Changing a nanobody against an alphaproteobacterial transcriptional regulator

Our target is a transcriptional regulator from Alphaproteobacteria, possibly one domain of it: MAAETNDLSDRALSIFSFAAYHHLISGQPISSVVRRDGSGHRADPEGAAEVESRGLATLSDDEITFTEPGVAFVEQVVAAIRQATGR

Our starting nanobody, numbered sequentially along its chain, is: EVQLVESGGGLVQAGGSLRLSCVASGITSSMKALAWYRQPPGNERDWVATIIGNLQLEADSVKGRFTVSRDNAKNTLYLQMNSLEPEDTATYYCWDLRNHIWGQGTLVTVSS

The predicted pose of the binder on its target:
């Protein structure tokens, strides 16, 4: 019996990847991301629902707001991206 | 149906240590969704620690002092609490995020 070893789906990880992108560009910690903007971006709805169901974020009409564990995870994603180049 | 039972709480002096256990019973396909929260007297429940995959996440207030771990064979989530301070006094709860189930809690009292 092979158990699924991935904790979060790729759809959920896409939400954190978007947050990590903004952290890297702005140089500042990120506590929320938009669900959609006026330019056609839309956070993956299954990913957002999964992130909320794990207690890692709360959803409003316009934003995904990370909880304390969600923010902690975003920081780990940023750290992992930096580590890929030895930082 | 899922049930969560916390244990290991008690009265301890500042600087001491305790290990909490949360045993999940019933359908336990998702130990991944368990987390530790605590509720100080007269306050809201606050997140303490969570495991995502092999990554331990801790609230800043307990980082370096508390360690979360799990034993999937025993359906048990652990919280090792070291260097306890009076501010750590709270009822500690195990939370199943997927089923929205709280345990009954275990009281930790840290005296000076």
């Amino acid at each position: 019996m092979a158990a699924e070893t991935n904790d979060l789906s790729d759809r959920a990880l896409s939400i954190f990847s978007f947050a990590a992108y903004h952290h890297l560009i702005s140089g500042q910690p990120i506590s929320s991301v938009v669900r959609r903007d006026g330019s056609g971006h839309r956070a993956d709805p299954e990913g957002a629902a999964e992130v909320e169901s794990r207690g890692l974020a709360t959803l409003s009409d316009d934003e995904i707001t990370f909880t304390e564990p969600g923010v902690a995870f975003v920081e780990q994603v940023v750290a992992a991206i930096r580590q890929a180049t030895g930082r | 149906e899922v049930q969560l039972v916390e244990s290991g709480g008690g009265l301890v002096q500042a600087g001491g240590s305790l290990r909490l256990s949360c045993v999940a019973s019933g359908i336990t396909s998702s130990m991944k969704a368990l987390a530790w929260y605590r509720q100080p007297p007269g306050n809201e429940r606050d997140w303490v620690a969570t495991i995502i995959g092999n990554l331990q996440l801790e609230a800043d207030s307990v980082k370096g002092r508390f360690t979360v771990s799990r034993d999937n064979a025993k359906n048990t989530l652990y919280l090792q609490m070291n260097s306890l301070e009076p501010e750590d006094t709270a009822t500690y709860y195990c939370w199943d995020l997927r089923n929205h189930i709280w345990g009954q809690g275990t009281l930790v009292t840290v005296s000076s």

Every structure and every shift in binding here is a computer prediction, with no measurement behind it.

We begin with p.Lys32His/p.Leu55Asn/p.Leu97Val, and computed binding goes down. In the starting binder, Lys32 in CDR1 hydrogen-bonds to the target's Glu4 backbone and, through its own backbone, to target Arg54. Leu55 in CDR2 rests against target Phe73 and Gln76, and Leu97 in CDR3 against target Arg54. The variant cannot be placed reliably, so we can only suspect that shrinking these contacts costs something. The starting design remains our baseline, the best design so far.

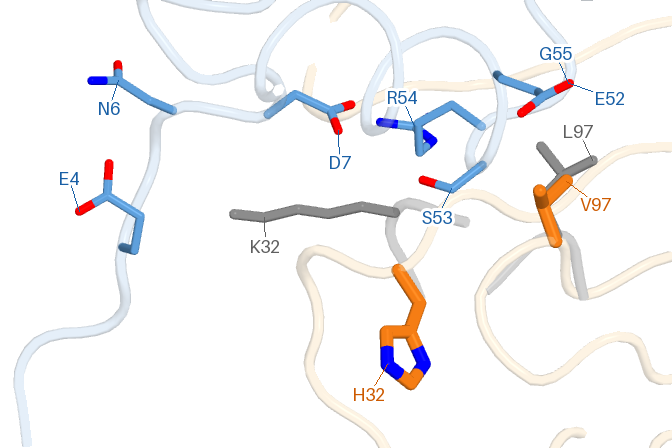
Here p.Lys32His and p.Leu97Val are laid onto the earlier pose near target Glu4 and Arg54, with old side chains gray, new ones orange and target residues blue. Dashes in these pictures mark polar contacts in a single prediction; the text goes by what most predictions agree on, which may be fewer bonds.

The second step, p.Leu55Ser/p.Leu97Ile/p.Arg98Leu, is inferior by the score. Removing binder Arg98 takes a positive charge away from target Arg54, which sounds helpful, but serine gives up the greasy side chain that meets target Phe73. Again the placement is too uncertain to read new contacts.

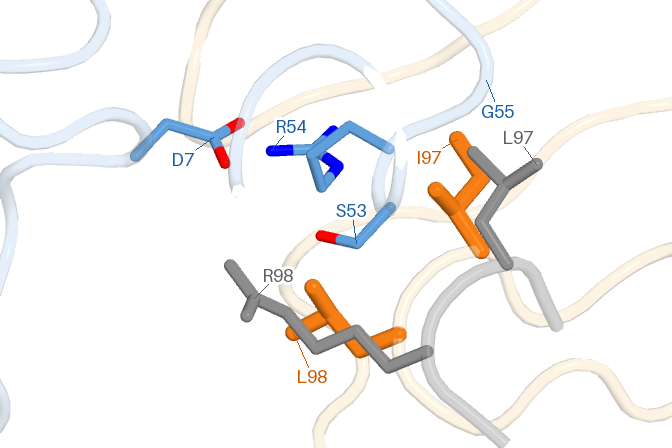
The changes p.Leu97Ile/p.Arg98Leu are laid onto the earlier pose near target Ser53, Arg54 and Gly55.

Next comes p.Lys32Asp/p.Asn54Arg, and computed binding goes up sharply. Binder Asn54 had no lasting contact. The arginine replacing it lies along target Thr5 and meets target Asp7 with both a salt bridge and a hydrogen bond from its own backbone. Binder Asp32 trades the lysine's bonds for a hydrogen bond to target Asn6. The pose shifts, and the backbone of binder Gln56 now bonds to target Gln76. Better charge matching is a plausible reason, though we cannot divide the credit. Both changes enter the baseline.

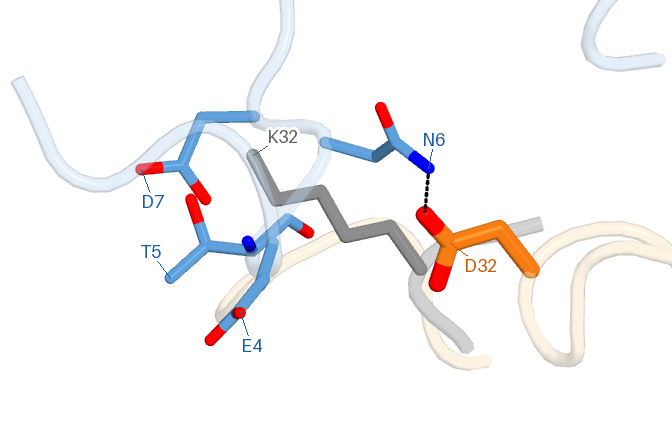
This view shows p.Lys32Asp beside target Glu4, Thr5, Asn6 and Asp7.

With p.Ser30Asn/p.Leu97His/p.Arg98Thr, the design is superior by the score. Like the leucine, binder His97 leans on target Arg54, but it also reaches target Gly55 and hydrogen-bonds to its backbone. Binder Asp32 and Ala33 settle against that same arginine. Neither Asn30 nor Thr98 holds the target, so the histidine, a ring that can both pack and bond, is the likeliest contributor. We carry all three forward.

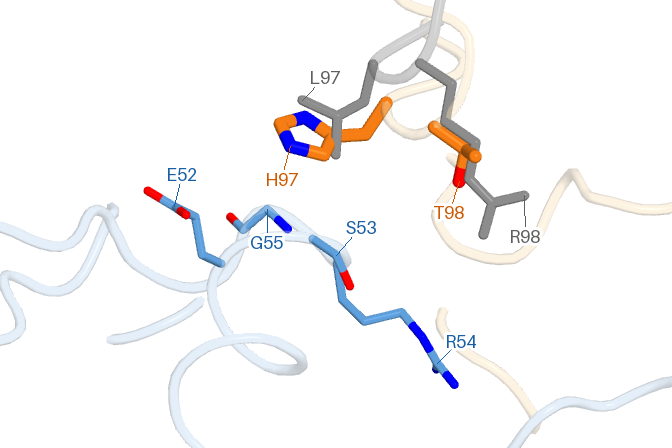
The pair p.Leu97His/p.Arg98Thr appears with target Glu52 through Gly55.

Step five is p.Ala33Asn/p.Gln56Pro, and computed binding goes down steeply. Binder Asn33 adds hydrogen bonds to target Arg54 and the Ser53 backbone. Pro56, however, loses the backbone bond to target Gln76, and the pose moves. Proline has no amide hydrogen and restricts the backbone, so it is a natural suspect.

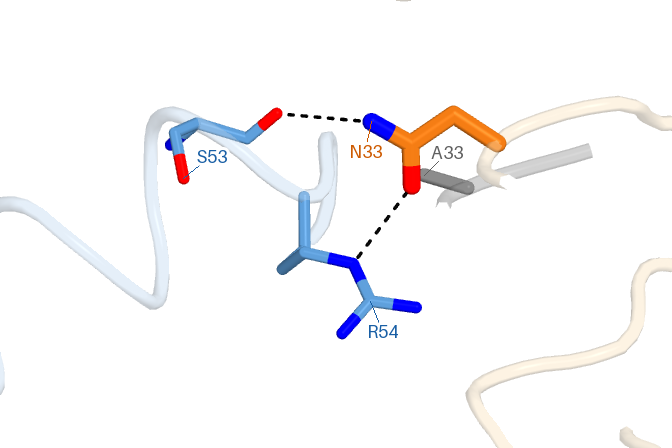
Here is p.Ala33Asn next to target Ser53 and Arg54.

Now take p.Ala33Asn/p.Glu58Tyr, which is about level by the score. Binder Asn33 again bonds to the target's Ser53 backbone, while binder Asp32 loses its packing against target Arg54. Tyr58 in CDR2, like the glutamate, only grazes target Ala72. Asparagine seems tolerable here, which strengthens our suspicion of the proline. The baseline stays.

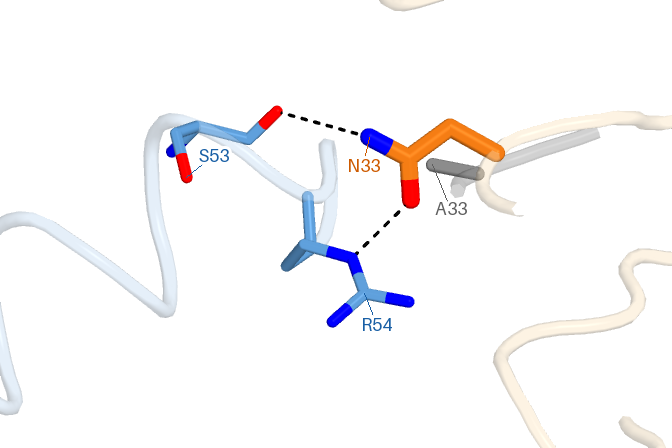
The change p.Ala33Asn is drawn with target Ser53 and Arg54.

For p.Asp32Asn/p.Thr50Ile/p.Ile52Thr, the result is far inferior by the score. Binder Ile52 in CDR2 sat against target Leu8, Arg54 and Leu56. Threonine bonds to that arginine's backbone but lets go of Leu8. The uncharged binder Asn32 only brushes the target, and although Ile50 presses against target Pro69, the shifted pose loses the backbone bonds from binder Arg54 and Gln56. Losing both charge and hydrophobic cover may explain it.

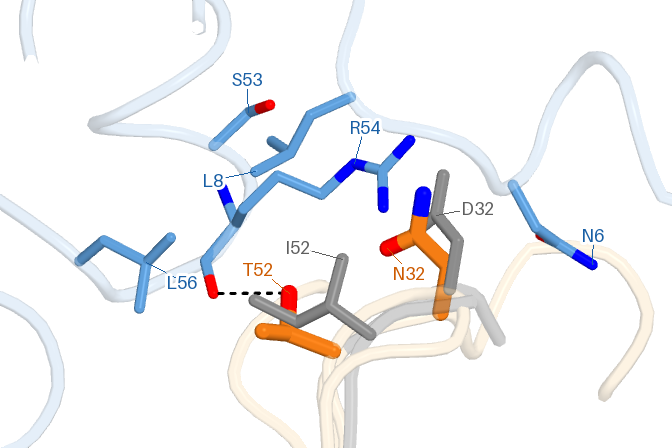
We see p.Asp32Asn and p.Ile52Thr among target Asn6, Leu8, Arg54 and Leu56.

Computed binding also goes down a long way with p.Thr50Ile/p.Leu55Phe/p.His97Phe. Binder Ile50 meets target Pro69, and Phe55 adds target Leu8 to its contact with Phe73. Binder Phe97 still covers target Arg54 and Gly55, but its ring cannot make histidine's hydrogen bond. The Gln56 bond to target Gln76 goes too. Extra hydrophobic contact apparently does not repay these losses.

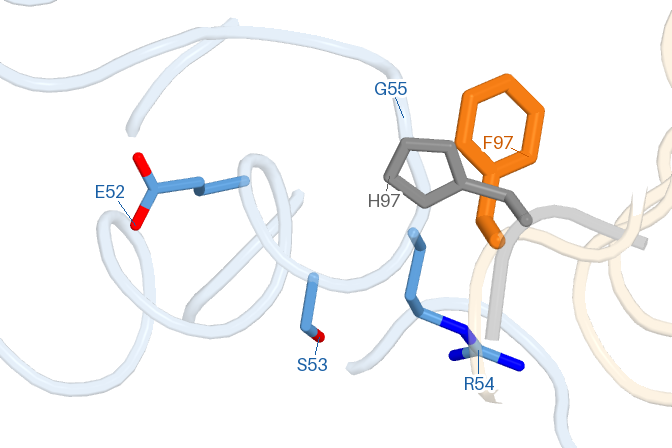
This close-up shows p.His97Phe beside target Arg54 and Gly55.

Step nine, p.Asp32Pro/p.Ile52Thr/p.Leu55Ile, is heavily inferior by the score. Binder Thr52 hydrogen-bonds to target Arg54, and Ile55 spreads over target Asp7, Leu8 and Phe73. But Pro32 holds nothing, and as the pose shifts, binder His97 loses its bond to target Gly55. The threonine's new bonds do not rescue the design, perhaps because they come with a disturbed neighborhood.

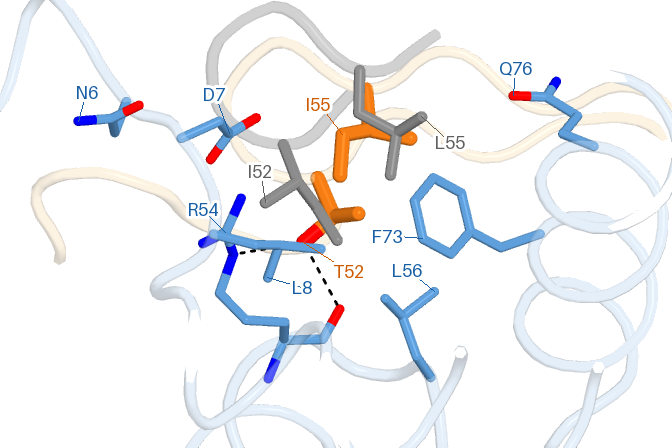
The changes p.Ile52Thr/p.Leu55Ile are shown with target Leu8, Arg54, Leu56 and Phe73.

When we try p.Gly53Asp/p.His97Asn, computed binding goes down. Binder Gly53 in CDR2 only skimmed the target. Aspartate touches target Thr5 and bonds to the Asn6 backbone, but brings a negative charge close to target Asp7, and binder Arg54 loses its backbone bond there. Binder Asn97 bonds to the target's Ser53 backbone while giving up the ring's contacts. Either the repulsion or the missing ring could be responsible.

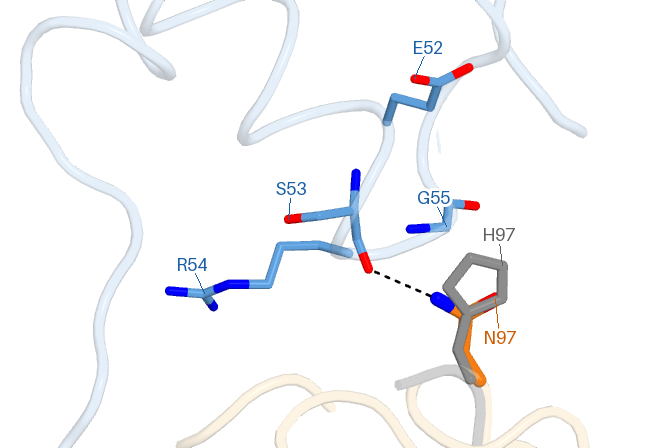
Here p.His97Asn is drawn with target Ser53, Arg54 and Gly55.

The combination p.Ala33Asn/p.His97Ala comes out much inferior by the score. Binder Asn33 bonds to target Arg54, but Ala97 hardly reaches the loop that histidine held. The pose shifts, with binder Asp32 and Ile52 no longer resting on that arginine. Since asparagine was tolerated earlier, the missing histidine is the likelier cause.

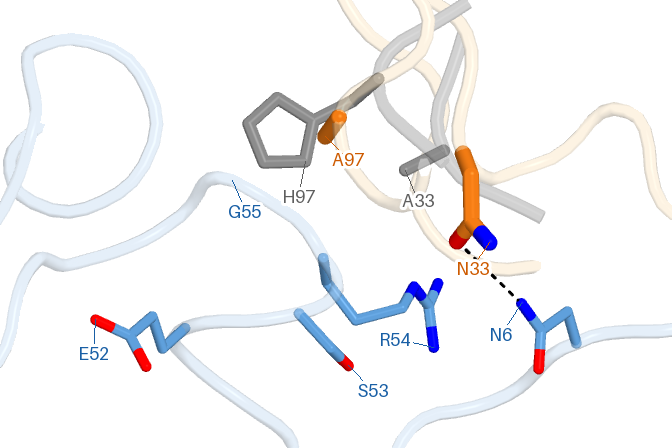
The pair p.Ala33Asn/p.His97Ala is seen near target Ser53, Arg54 and Gly55.

Step twelve brings p.Asp32Asn/p.Thr50Gly, and computed binding goes down markedly. The binder loses a negative charge beside target Arg54, and a threonine that lightly touched target Pro69. Glycine may also loosen the strand leading into CDR2. Without a trustworthy pose, these remain guesses.

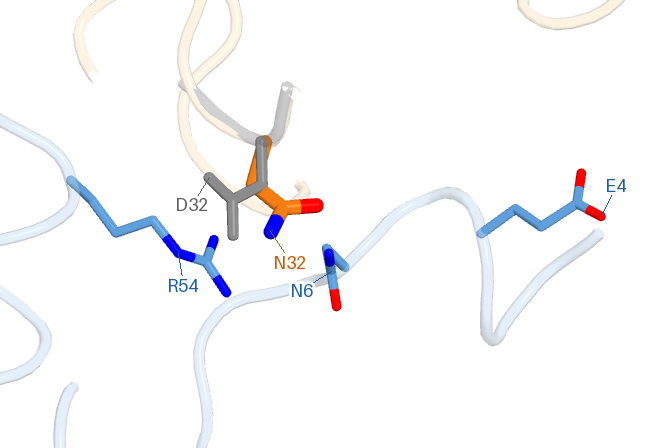
The change p.Asp32Asn is laid onto the earlier pose near target Glu4, Asn6 and Arg54.

With p.Thr28Ile/p.Ala33Asn/p.Leu34Met, all in CDR1, computed binding is essentially unchanged. Binder positions 28 and 34 make no sustained contact before or after. Asn33 bonds to the target's Arg54 backbone, but binder Asp32 stops resting on that arginine and Ile52 leaves target Leu8. This may be an even trade, and we keep the baseline.

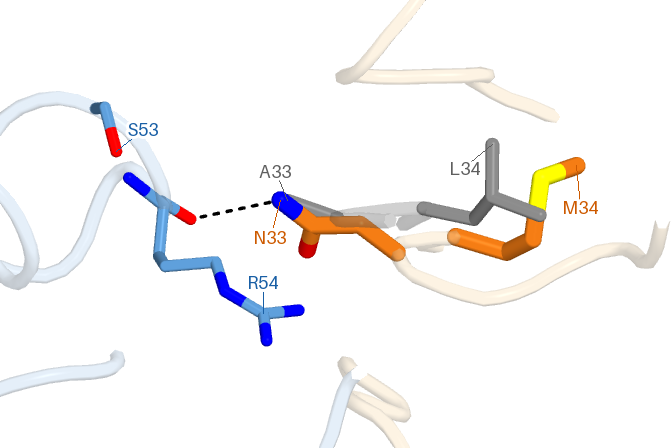
This view has p.Ala33Asn/p.Leu34Met with target Ser53 and Arg54.

Next, p.Thr50Trp/p.His97Asp is inferior by the score, and by a wide margin. You might expect an aspartate to pair with target Arg54, but in the shifted pose neither binder Asp97 nor Trp50 keeps a stable contact. The bond to target Gly55 is gone, and tryptophan may be too bulky for the space near target Pro69.

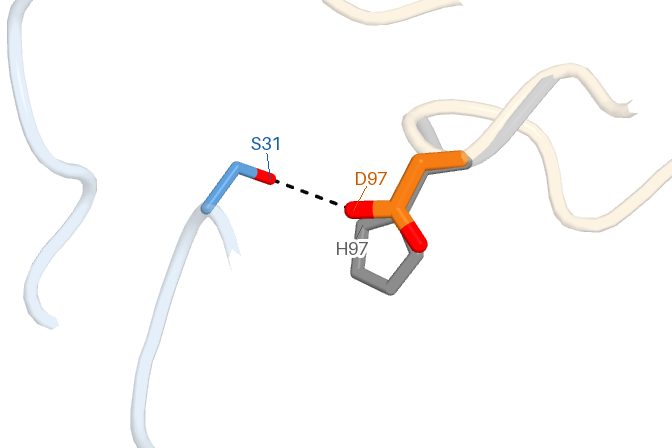
For p.His97Asp, the old binder is laid onto the new pose, with target Ser31 drawn.

Then we have p.Met31Leu/p.Glu58Tyr, and computed binding goes up. Binder position 31 stays clear of the target, and Tyr58 still only grazes target Ala72. Elsewhere, binder Thr50 settles onto target Pro69, while a few contacts fade, including Ile52 with target Leu8. The contacts do not explain the gain, and Tyr58 has already appeared in a neutral step. Both changes join the baseline.

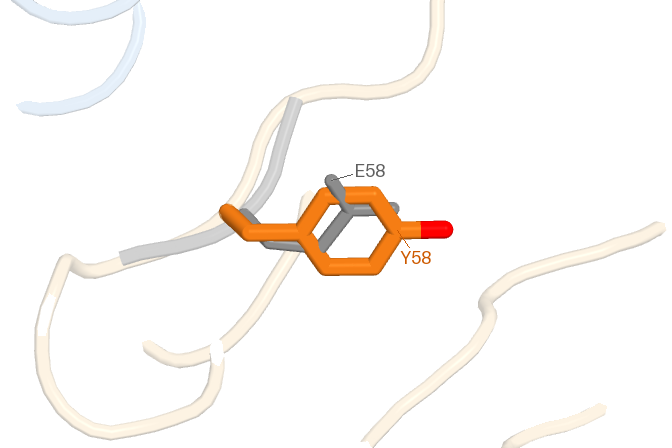
The change p.Glu58Tyr is shown with no target residue near enough to draw.

Step sixteen, p.Asp32Tyr/p.Ala33Asp/p.Gly53His, is far inferior by the score. In the baseline, binder Asp32 bonds to target Asn6 and forms a salt bridge with target Arg54. Tyrosine keeps neither, and the nanobody adopts a different pose, with Asp33 bonding to target Ser31 and His53 against target Glu68. The original site probably fits poorly with the charge moved and two bulky rings added.

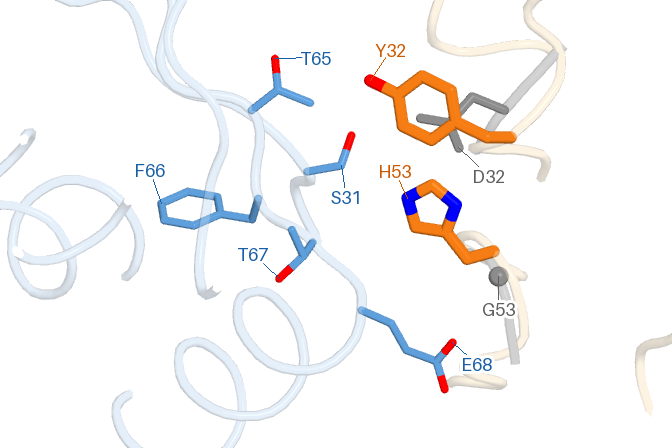
For p.Asp32Tyr and p.Gly53His, the old binder is laid onto the new pose near target Ser31, Thr65 and Glu68.

After p.Thr50Leu/p.Tyr58Phe/p.His97Trp, computed binding goes down. Binder Leu50 reaches target Leu56 as well as Pro69, while Phe58 drifts away from target Ala72. Trp97 covers target Arg54 and Gly55 without histidine's hydrogen bond, and the bonds from binder Asp32 to target Asn6 and from Gln56 to target Gln76 disappear. Once more, bulk seems a poor substitute for well-placed polar contacts.

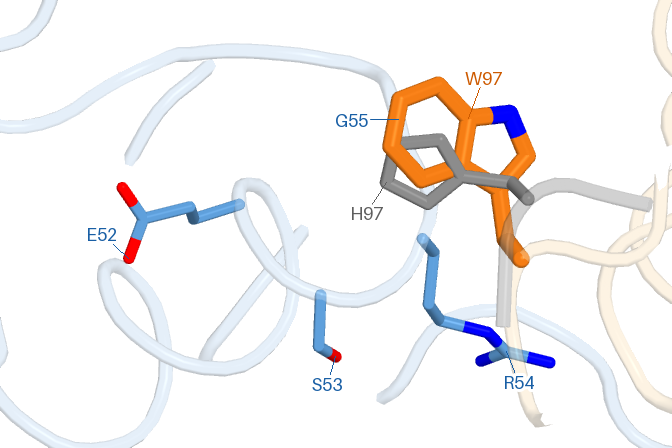
Here is p.His97Trp beside target Arg54 and Gly55.

The pair p.Arg54Ser/p.Leu57Phe is strongly inferior by the score. Binder Ser54 still hydrogen-bonds to target Asp7, but loses the salt bridge and the contact with target Thr5. In CDR2, Leu57 lay across target Pro69, Ala72 and Phe73, and phenylalanine swaps Ala72 for target Leu56. Both the lost charge and the altered fit may contribute.

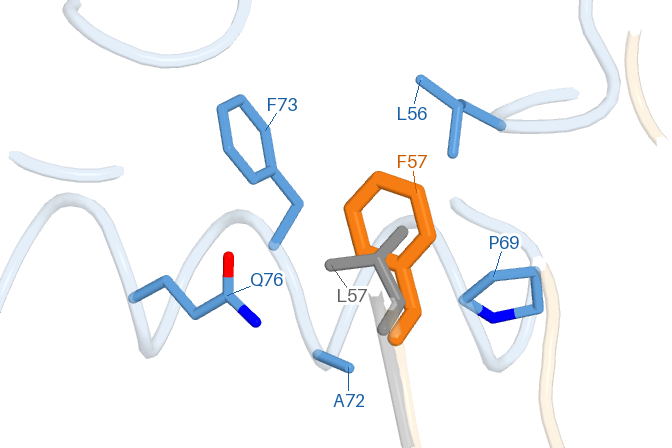
The change p.Leu57Phe is drawn with target Leu56, Pro69, Ala72 and Phe73.

With p.Arg54Ser/p.His97Ala, computed binding goes down. Binder Ser54 again bonds to target Asp7 without a salt bridge, and Ala97 scarcely meets target Gly55. Binder Thr98 picks up a bond to the target's Ser53 backbone. The drop is milder than when either change had a different partner, a reminder that we cannot simply add these effects.

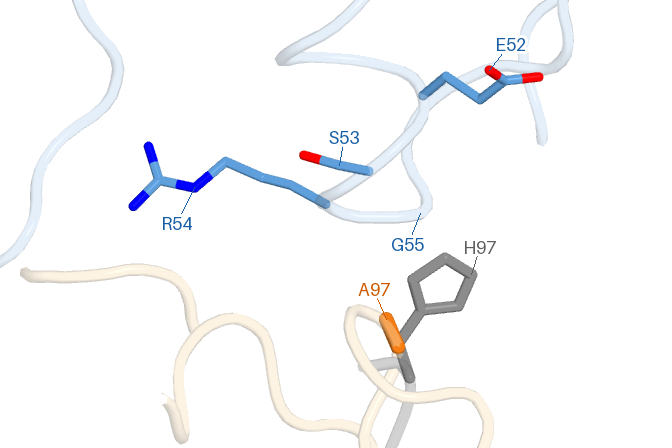
This close-up shows p.His97Ala near target Ser53, Arg54 and Gly55.

Our best design is therefore the one from step fifteen, carrying p.Ser30Asn/p.Met31Leu/p.Lys32Asp/p.Asn54Arg/p.Glu58Tyr/p.Leu97His/p.Arg98Thr. It is far superior to the start by the score, and its interface is predicted with confidence.

Its sequence is: EVQLVESGGGLVQAGGSLRLSCVASGITSNLDALAWYRQPPGNERDWVATIIGRLQLYADSVKGRFTVSRDNAKNTLYLQMNSLEPEDTATYYCWDHTNHIWGQGTLVTVSS

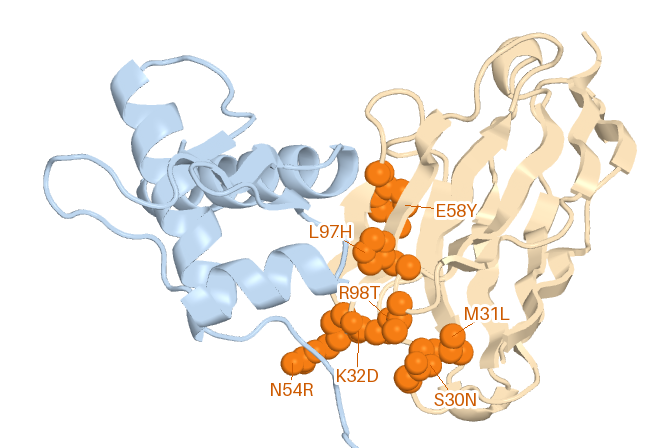
The whole final complex has the target in pale blue, the binder in pale orange and the side chains that differ from the start as orange spheres.

So what does this target want? Remembering that no change was tried alone, the predictions favor matched charges: aspartate at binder position 32, facing target Asn6 and Arg54, and arginine at binder position 54, facing target Asp7. At position 97 they favor histidine, which both lies against the target's Arg54 and Gly55 and bonds to the backbone there.

They also favor a moderately sized hydrophobic surface on the binder, with Ile52 against target Arg54 and Leu56, Leu55 against target Phe73, and Leu57 across target Pro69, Ala72 and Phe73. Framework Trp47, never varied, covers target Glu68, Pro69 and Ala72. Around these, the favored binder has threonine at 50, glycine at 53, alanine or asparagine at 33, and a backbone at 56 free to bond to target Gln76.

The predictions argue against proline at binder positions 32 or 56, polar replacements at 52 or 55, an acid beside target Asp7, and extra bulk that comes at the expense of existing hydrogen bonds and salt bridges.